# Nanobody mutations against bacterial acyl carrier protein

The target is bacterial acyl carrier protein: MTPNAQILHNKINEVLEESGRERVAELTPLARLKQDLDLDSLDLAVLTVKIEAATGIDIFADGLVETVGEILAKMQR

The starting nanobody, numbered sequentially rather than by an antibody scheme: QVQLQESGGGLVQAGGSLRLSCAASGSISRLIAVGWYRQAPGKQRELVAHSLGTRFIDYADSVKGRFTISRDNAKNTVYLQMNSLKPEDTAVYYCNALERLGPSSYSLYWGQGTQVTVSS

Structure prediction before any mutation:
């Protein structure tokens, strides 16, 4: 697992845990943020803050993304 | 501590319009996101409209084309314009705001809610 993939996994689980939801054990690049992970727009707003705090990257700078793989692509800078 | 207060709810006939306001009682220096959620009796809270920064707006499919989120930064107020209202829009409407407090810290604020009732 790449360092960025580990950061993303950890931050997604932080968002889930803060709302009382179960952690996900594994993420795949094909996982859809809303449909598969149940992350609504508020969850995504919190996630972008956590990712920016950890990496300096605004993952929604160029638009909303739908999948874990799309986030990972944005984090490759 | 910032407090959010919704206003503008009420009773309206189907097909009518309402404009909800959400005013902050304190200063919000770095607003990341604002949104409107709603909850009908016996149902889970659901997204209505959400604005991430100034770049992206997300609406529930059920309200697209009828509802518009906007904000007036000078008045520190967020609005939800609701047109072509239907009985299924009946709910308590809540606003929220996500504020960045520092490089790695944030606060999420929720309002107390305002009732919207759409009669047939």
């Amino acid at each position: 697992m790449t360092p960025n993939a580990q950061i993303l996994h950890n931050k997604i689980n932080e968002v889930l845990e803060e709302s009382g939801r179960e952690r996900v054990a594994e993420l795949t690049p094909l996982a859809r943020l809303k449909q598969d992970l149940d992350l609504d727009s508020l969850d995504l707003a919190v996630l972008t803050v956590k990712i920016e705090a950890a990496t300096g990257i605004d993952i929604f700078a160029d638009g909303l993304v739908e999948t874990v793989g799309e986030i990972l692509a944005k984090m490759q800078r | 501590q910032v407090q959010l207060q919704e206003s503008g709810g009420g009773l309206v006939q189907a097909g009518g319009s309402l404009r909800l306001s959400c005013a902050a009682s304190g200063s919000i220096s770095r607003l990341i996101a604002v949104g409107w959620y709603r909850q009908a009796p016996g149902k889970q809270r659901e997204l209505v409209a959400h604005s991430l920064g100034t770049r992206f707006i997300d609406y529930a499919d059920s309200v697209k084309g009828r509802f518009t989120i906007s904000r007036d930064n000078a008045k520190n107020t967020v609005y939800l314009q609701m047109n072509s209202l239907k009985p299924e829009d009946t709910a308590v409407y809540y606003c929220n705001a996500l504020e960045r407090l520092g490089p790695s810290s944030y606060s999420l604020y929720w309002g107390q809610g305002t009732q919207v009732t759409v009669s047939s």

Every structure and binding outcome here is a computer prediction, and nothing has been measured at the bench.

## CDR3 and the target's helical face

The first mutant has alanine in place of the binder's Leu98, and it underperforms the starting design in silico. Leu98, in CDR3, rests against the target's Ala45 and Val46. Alanine probably falls short of that nonpolar surface, and the mutant has no reliable docked position. The starting design remains the incumbent, the best so far and the base for the next mutant.

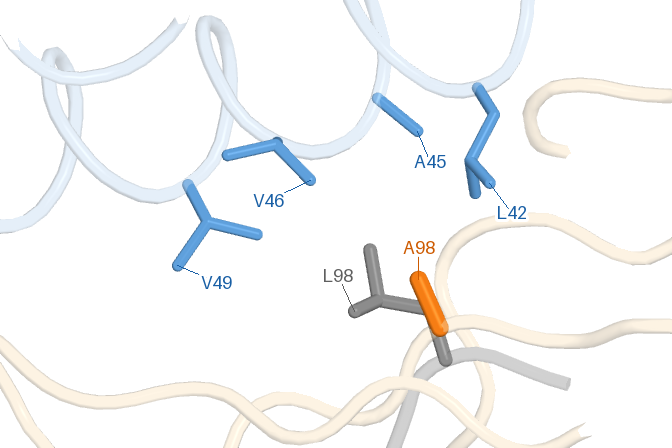
Alanine in place of Leu98 near target Leu42, Ala45, Val46 and Val49, with the old side chain gray, the new one orange and the target's residues blue. In every panel, a dashed line is a polar contact in that particular model; the text goes by what most predictions agree on, which may be fewer bonds.

Glutamine in place of Arg100, together with arginine in place of Tyr106, is expected to hurt. Arg100 lies against the target's Val49 and forms a salt bridge with Glu52, while Tyr106 covers target Val46 and Val49 and hydrogen-bonds to Glu18. The mutant removes a paired charge and puts another beside the valines. Either could explain its uncertain placement.

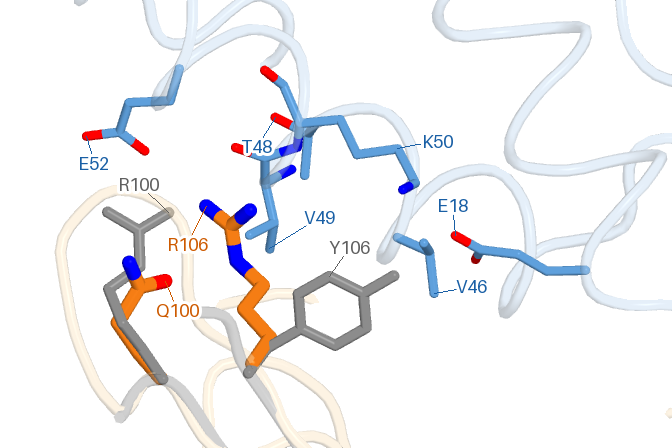
Glutamine at 100 and arginine at 106, overlaid on the earlier pose near target Glu18, Val46, Val49 and Glu52.

With aspartate in place of Tyr106 and asparagine in place of Leu108, the modelled interface deteriorates. The original CDR3 residues cover greasy parts of the target, Tyr106 at the two valines and Leu108 at Leu42. Small polar groups are costly to pull out of water, which may be why no convincing complex emerges, though the two effects can't be separated.

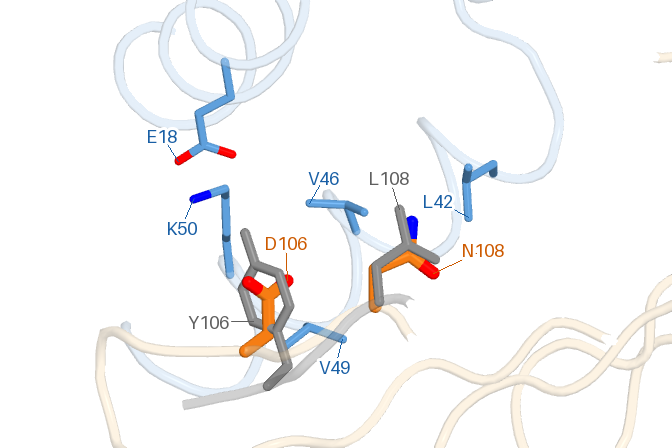
Aspartate at 106 and asparagine at 108, with target Glu18, Leu42, Val46 and Val49.

Leucine in place of Arg100, on its own, gives what is expected to be a weaker binder. Leucine could in principle cover the target's Val49, but it cannot pair with Glu52, and the docking becomes doubtful. As glutamine also lacks the charge, I infer that the salt bridge matters here.

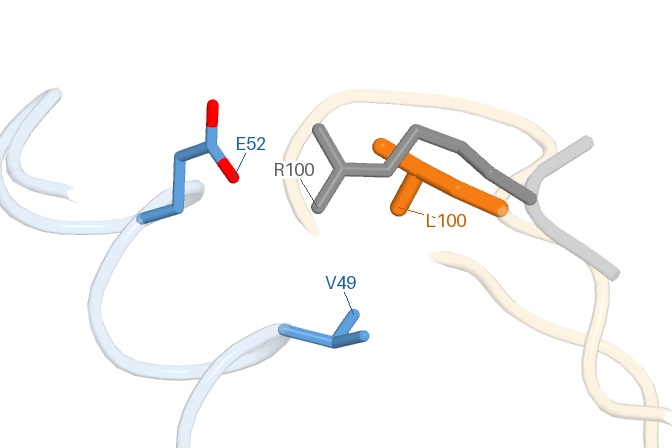
Leucine in place of Arg100, beside target Val49 and Glu52.

A mutant with leucine in place of Pro103 and alanine in place of Ser104 outperforms the incumbent in silico. Both original CDR3 residues only graze the target's Ala53. Leu103 now sits properly against it, Ala104 stays marginal, and the binder's Phe56 lets go of target Phe60. Extra nonpolar contact is a plausible cause, although replacing proline also frees the backbone. Both mutations carry forward.

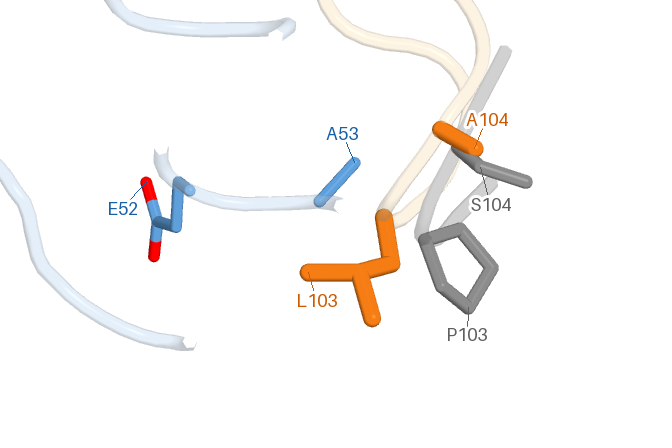
Leucine at 103 and alanine at 104, near target Glu52 and Ala53.

## CDR1, CDR2 and the loop around target Phe60

Next come leucine in place of Ala33 and leucine in place of Phe56, which together are expected to hurt badly. Ala33, in CDR1, just brushes the target's Ala45, and Phe56, in CDR2, leans on target Gly63 and Leu64. The mutant finds no dependable binding mode. Crowding at 33 and loss of the ring at 56 are both possible reasons.

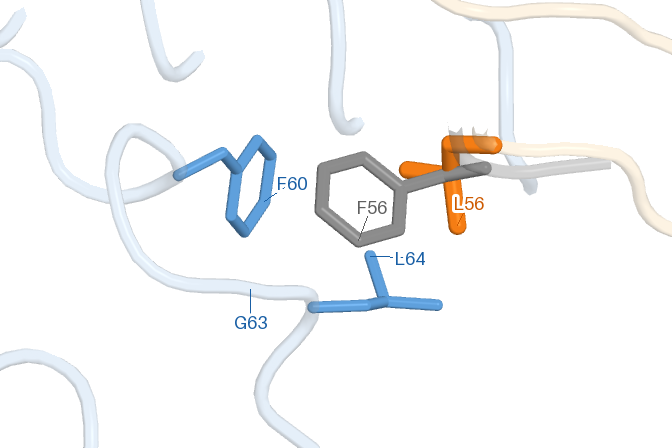
Leucine in place of Phe56, overlaid on the earlier pose with target Phe60, Gly63 and Leu64.

The modelled interface improves with methionine in place of Leu52. This CDR2 position keeps its contact with the target's Ala45 and trades Phe60 for Thr48. Nearby, the binder's Arg55 gains contact with target Phe60 and Asp58, including a salt bridge to the latter, while Phe56 slips off Gly63. An unbranched, flexible side chain may let the loop settle better. Met52 joins the incumbent.

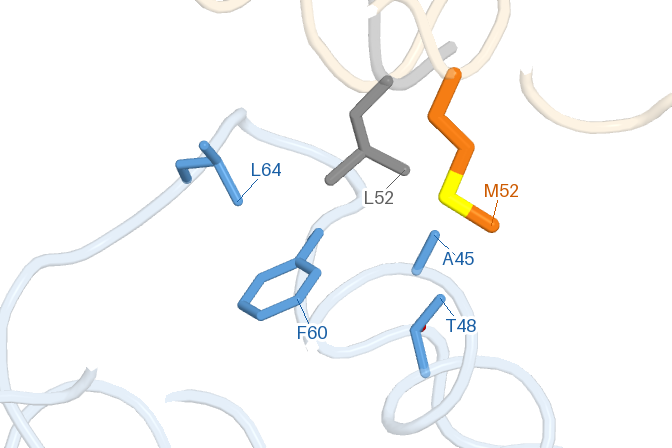
Methionine in place of Leu52, among target Ala45, Thr48, Phe60 and Leu64.

## CDR3 and the charged edge of CDR2

Threonine in place of Tyr106 plus alanine in place of Ser107 makes for a stronger predicted binder. Tyrosine's hydrogen bond to target Glu18 disappears, as do its current contacts with Val46 and Lys50, and threonine rests on Val49 instead. Position 107 has no lasting contact before or after. The contacts don't explain the gain, but the tyrosine is evidently dispensable. Both mutations are kept.

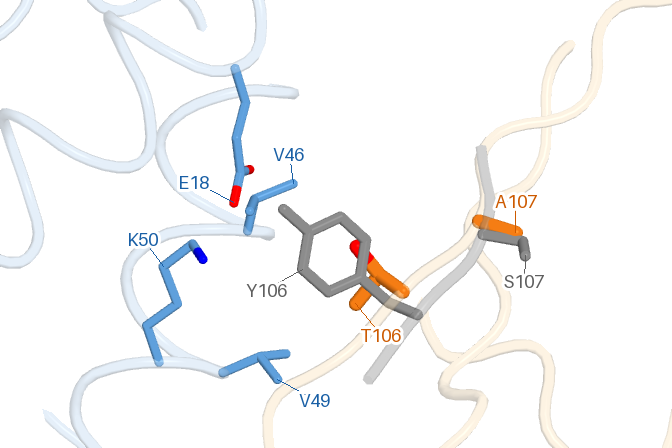
Threonine at 106 and alanine at 107, with target Glu18, Val46, Val49 and Lys50.

Glycine in place of Arg55, combined with threonine in place of Leu103, underperforms by a wide margin in silico. In the incumbent, Arg55 forms salt bridges with the target's Glu52 and Asp58, lies against Phe60 and makes a backbone hydrogen bond to Gly63. Glycine holds none of these, and the binder's Met52, Phe56 and Asp58 each lose a contact too. Thr103 still meets target Ala53, so position 55 is the likelier culprit.

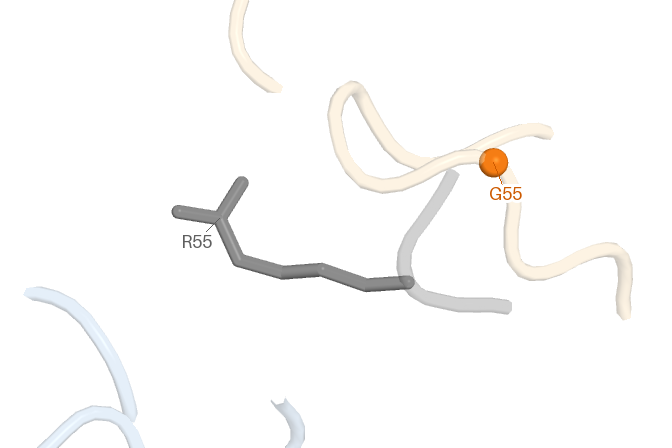
Glycine in place of Arg55, with the old binder overlaid on the new pose and no target residue close enough to draw.

A much weaker binder is expected from leucine in place of Arg55 and alanine in place of the binder's Asp58. That aspartate, in CDR2, pairs with the target's Lys34, hydrogen-bonds to Ser41 and touches Leu64. The mutant thus removes salt bridges of both polarities, which may be why its position on the target is unresolved. Neither mutation is isolated here.

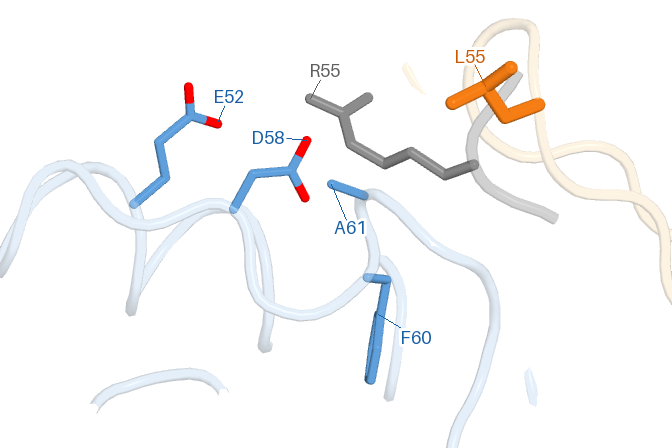
Leucine in place of Arg55, overlaid on the earlier pose near target Glu52, Asp58 and Phe60.

With valine in place of Asn96 and tryptophan in place of Leu103, the modelled interface deteriorates sharply. Asn96, at the base of CDR3, touches the target's Leu42, and Leu103 covers Ala53. No trustworthy complex is predicted. Valine removes a polar amide and tryptophan adds considerable bulk, and either might disturb the loop.

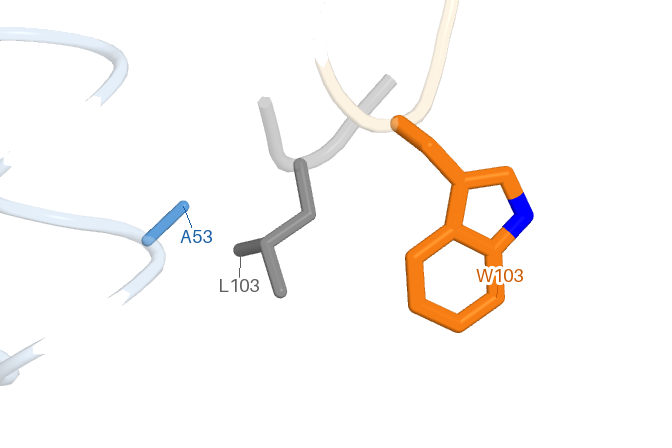
Tryptophan in place of Leu103, overlaid on the earlier pose beside target Ala53.

## The surface near target Ser41, Leu42 and Leu64

Phenylalanine in place of Ile32, with threonine in place of Phe56, performs about level with the incumbent in silico. In CDR1, Ile32 hardly reaches the target's Val49, whereas Phe32 spreads across Ala45, Thr48 and Val49. Thr56 swaps packing on target Phe60 for a hydrogen bond to its backbone, and touches Gly63 and Leu64. Among other shifts, the binder's Arg55 loses its salt bridge to target Asp58. Gains and losses may cancel, and neither mutation is kept.

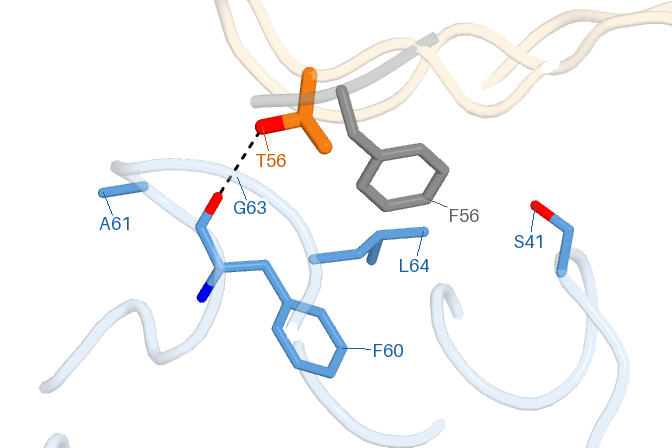
Threonine in place of Phe56, with target Ser41, Phe60, Gly63 and Leu64.

Glutamine in place of Phe56, alone, is expected to hurt a great deal. Locally it looks reasonable, keeping the target's Phe60 and Leu64, adding Gly63 and hydrogen-bonding to the Phe60 backbone. However, the binder's His50 loses its hydrogen bond to target Ser41, and Arg55 separates from target Asp58. The previous mutant also lost that salt bridge, so the contacts explain the drop only partly.

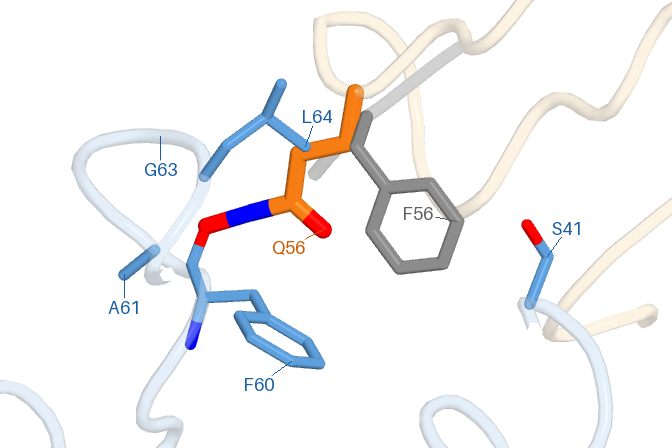
Glutamine in place of Phe56, with target Ser41, Phe60, Gly63 and Leu64.

The mutant with serine in place of Arg55 and arginine in place of Leu108 falls far behind in silico. Serine has neither the reach nor the charge for the target's Glu52 and Asp58, and Arg108 brings a charge to where leucine covered target Leu42. Both could contribute to the lack of a settled pose.

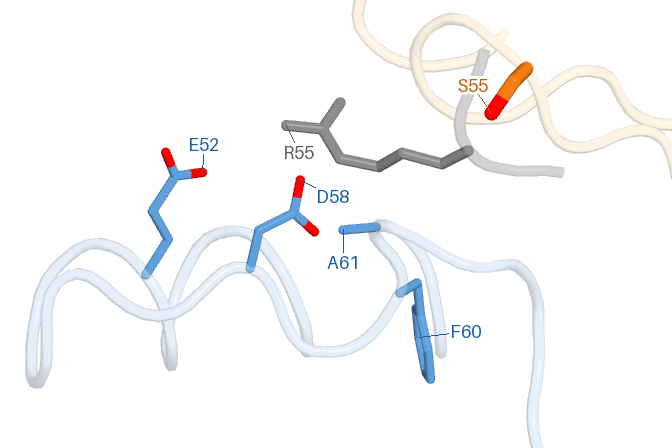
Serine in place of Arg55, overlaid on the earlier pose near target Glu52, Asp58 and Phe60.

Aspartate in place of Leu98 is expected to give a far weaker binder. The target's Ala45 and Val46 offer a carboxylate nothing to pair with, and the model cannot place the nanobody with any certainty. Together with the alanine mutant, this suggests that position 98 needs both size and hydrophobicity.

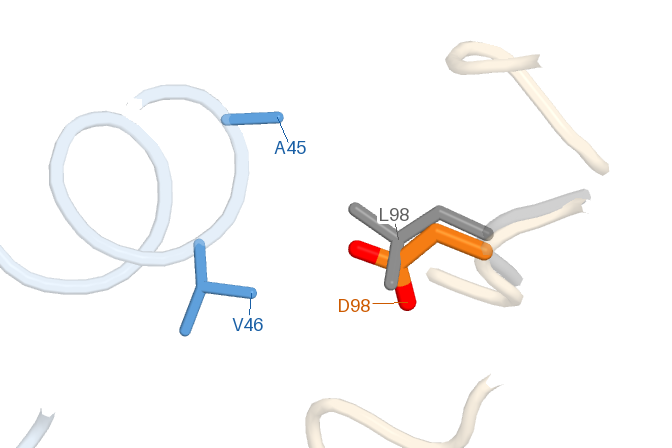
Aspartate in place of Leu98, overlaid on the earlier pose beside target Ala45 and Val46.

Putting leucine in place of Asn96 makes the modelled interface deteriorate severely. A hydrophobe might seem a natural partner for the target's Leu42, which the asparagine touches, yet the docking turns unreliable, as it did in the mutant containing Val96. The contacts offer no explanation. Perhaps asparagine helps shape the base of CDR3.

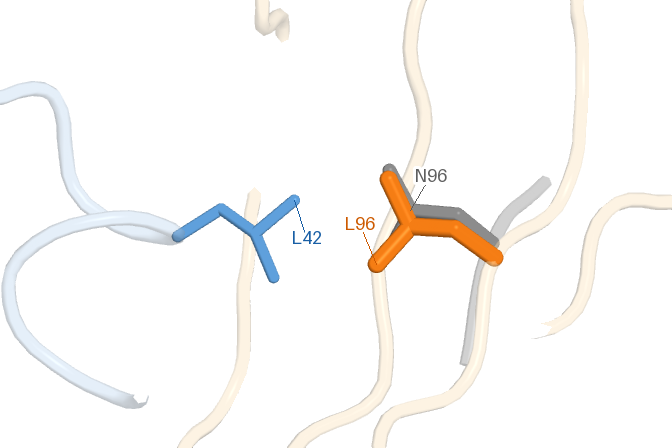
Leucine in place of Asn96, next to target Leu42.

Tyrosine in place of Phe56, paired with isoleucine in place of Leu108, is expected to help. Tyr56 stays on the target's Leu64, leaves Phe60 and hydrogen-bonds to the backbone of Ser41, while the binder's His50 gives up its own hydrogen bond to that serine. Ile108 remains on target Leu42, which Leu98 now reaches too. Either the added hydroxyl or a better fit around Leu42 could be responsible, and both mutations enter the incumbent.

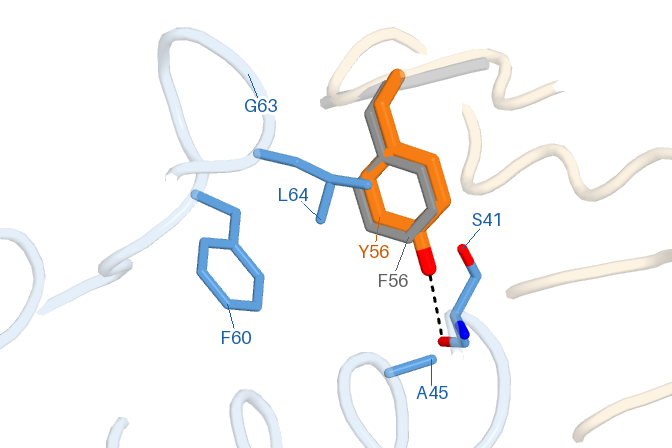
Tyrosine in place of Phe56, with target Ser41, Ala45, Phe60 and Leu64.

## The CDR2 turn

Valine in place of Arg55 underperforms heavily in silico. Arginine's salt bridge to target Asp58, its packing on Phe60 and its backbone bond to Gly63 all vanish, and valine makes no persistent contact. The binder's Tyr56 also loses its bond to target Ser41, although His50 regains one. This single mutation supports the idea that losing arginine harmed the earlier double mutants at 55.

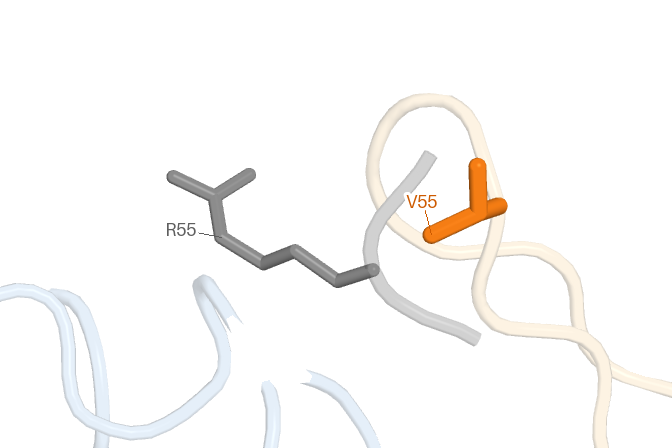
Valine in place of Arg55, with the old binder overlaid on the new pose and no target residue near enough to draw.

With serine in place of Gly53, the nanobody is expected to be a much weaker binder. Neither residue keeps a contact with the target, so the effect is probably indirect. The binder's Met52 moves from target Thr48 to Phe60, and Arg55 stops packing against target Asp58 and Phe60. Glycine allows backbone angles that other residues resist, and this turn may need them.

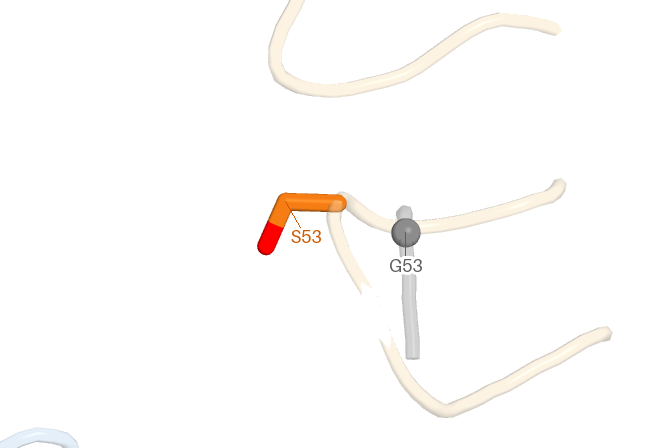
Serine in place of Gly53, with no target residue within drawing range.

## What the target wants from a binder

The best design overall is the incumbent carrying Met52, Tyr56, Leu103, Ala104, Thr106, Ala107 and Ile108. It far outperforms the starting nanobody in silico, and its interface is modelled with confidence.

Its sequence is: QVQLQESGGGLVQAGGSLRLSCAASGSISRLIAVGWYRQAPGKQRELVAHSMGTRYIDYADSVKGRFTISRDNAKNTVYLQMNSLKPEDTAVYYCNALERLGLASTAIYWGQGTQVTVSS

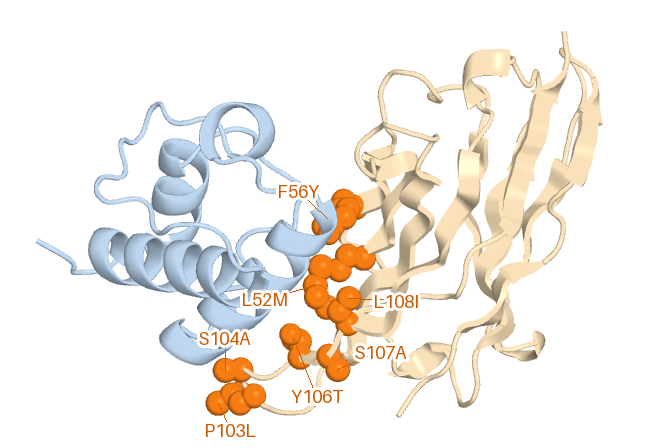
The final complex, with the target pale blue, the binder pale orange and the side chains that differ from the start as orange spheres.

The predictions favor nonpolar cover over the target's helical face. The binder's Leu98 spans target Leu42, Ala45 and Val46, with His50, Ile108 and framework Trp110 also gathered around Leu42. Flexible Met52 meets target Ala45 and Thr48, compact Thr106 meets Val49, and Leu103 reaches Ala53.

Around that core, they favor matched charges and hydrogen bonds. The binder's Arg55 pairs with target Asp58 while lying against Phe60, Arg100 pairs with target Glu52, and the binder's own Asp58 engages target Lys34 and Ser41. Tyr56 offers both packing on target Leu64 and a hydrogen bond to the Ser41 backbone, and framework Tyr37 bonds to target Asp40.

The single mutants argue against shrinking or charging Leu98, replacing either arginine with a hydrophobe, or putting glutamine at 56. They also favor leaving Gly53 and Asn96 alone, however little those seem to do at the interface. Charged residues at 106 and charged or polar ones at 108 look unfavorable too, although that evidence comes only from double mutants.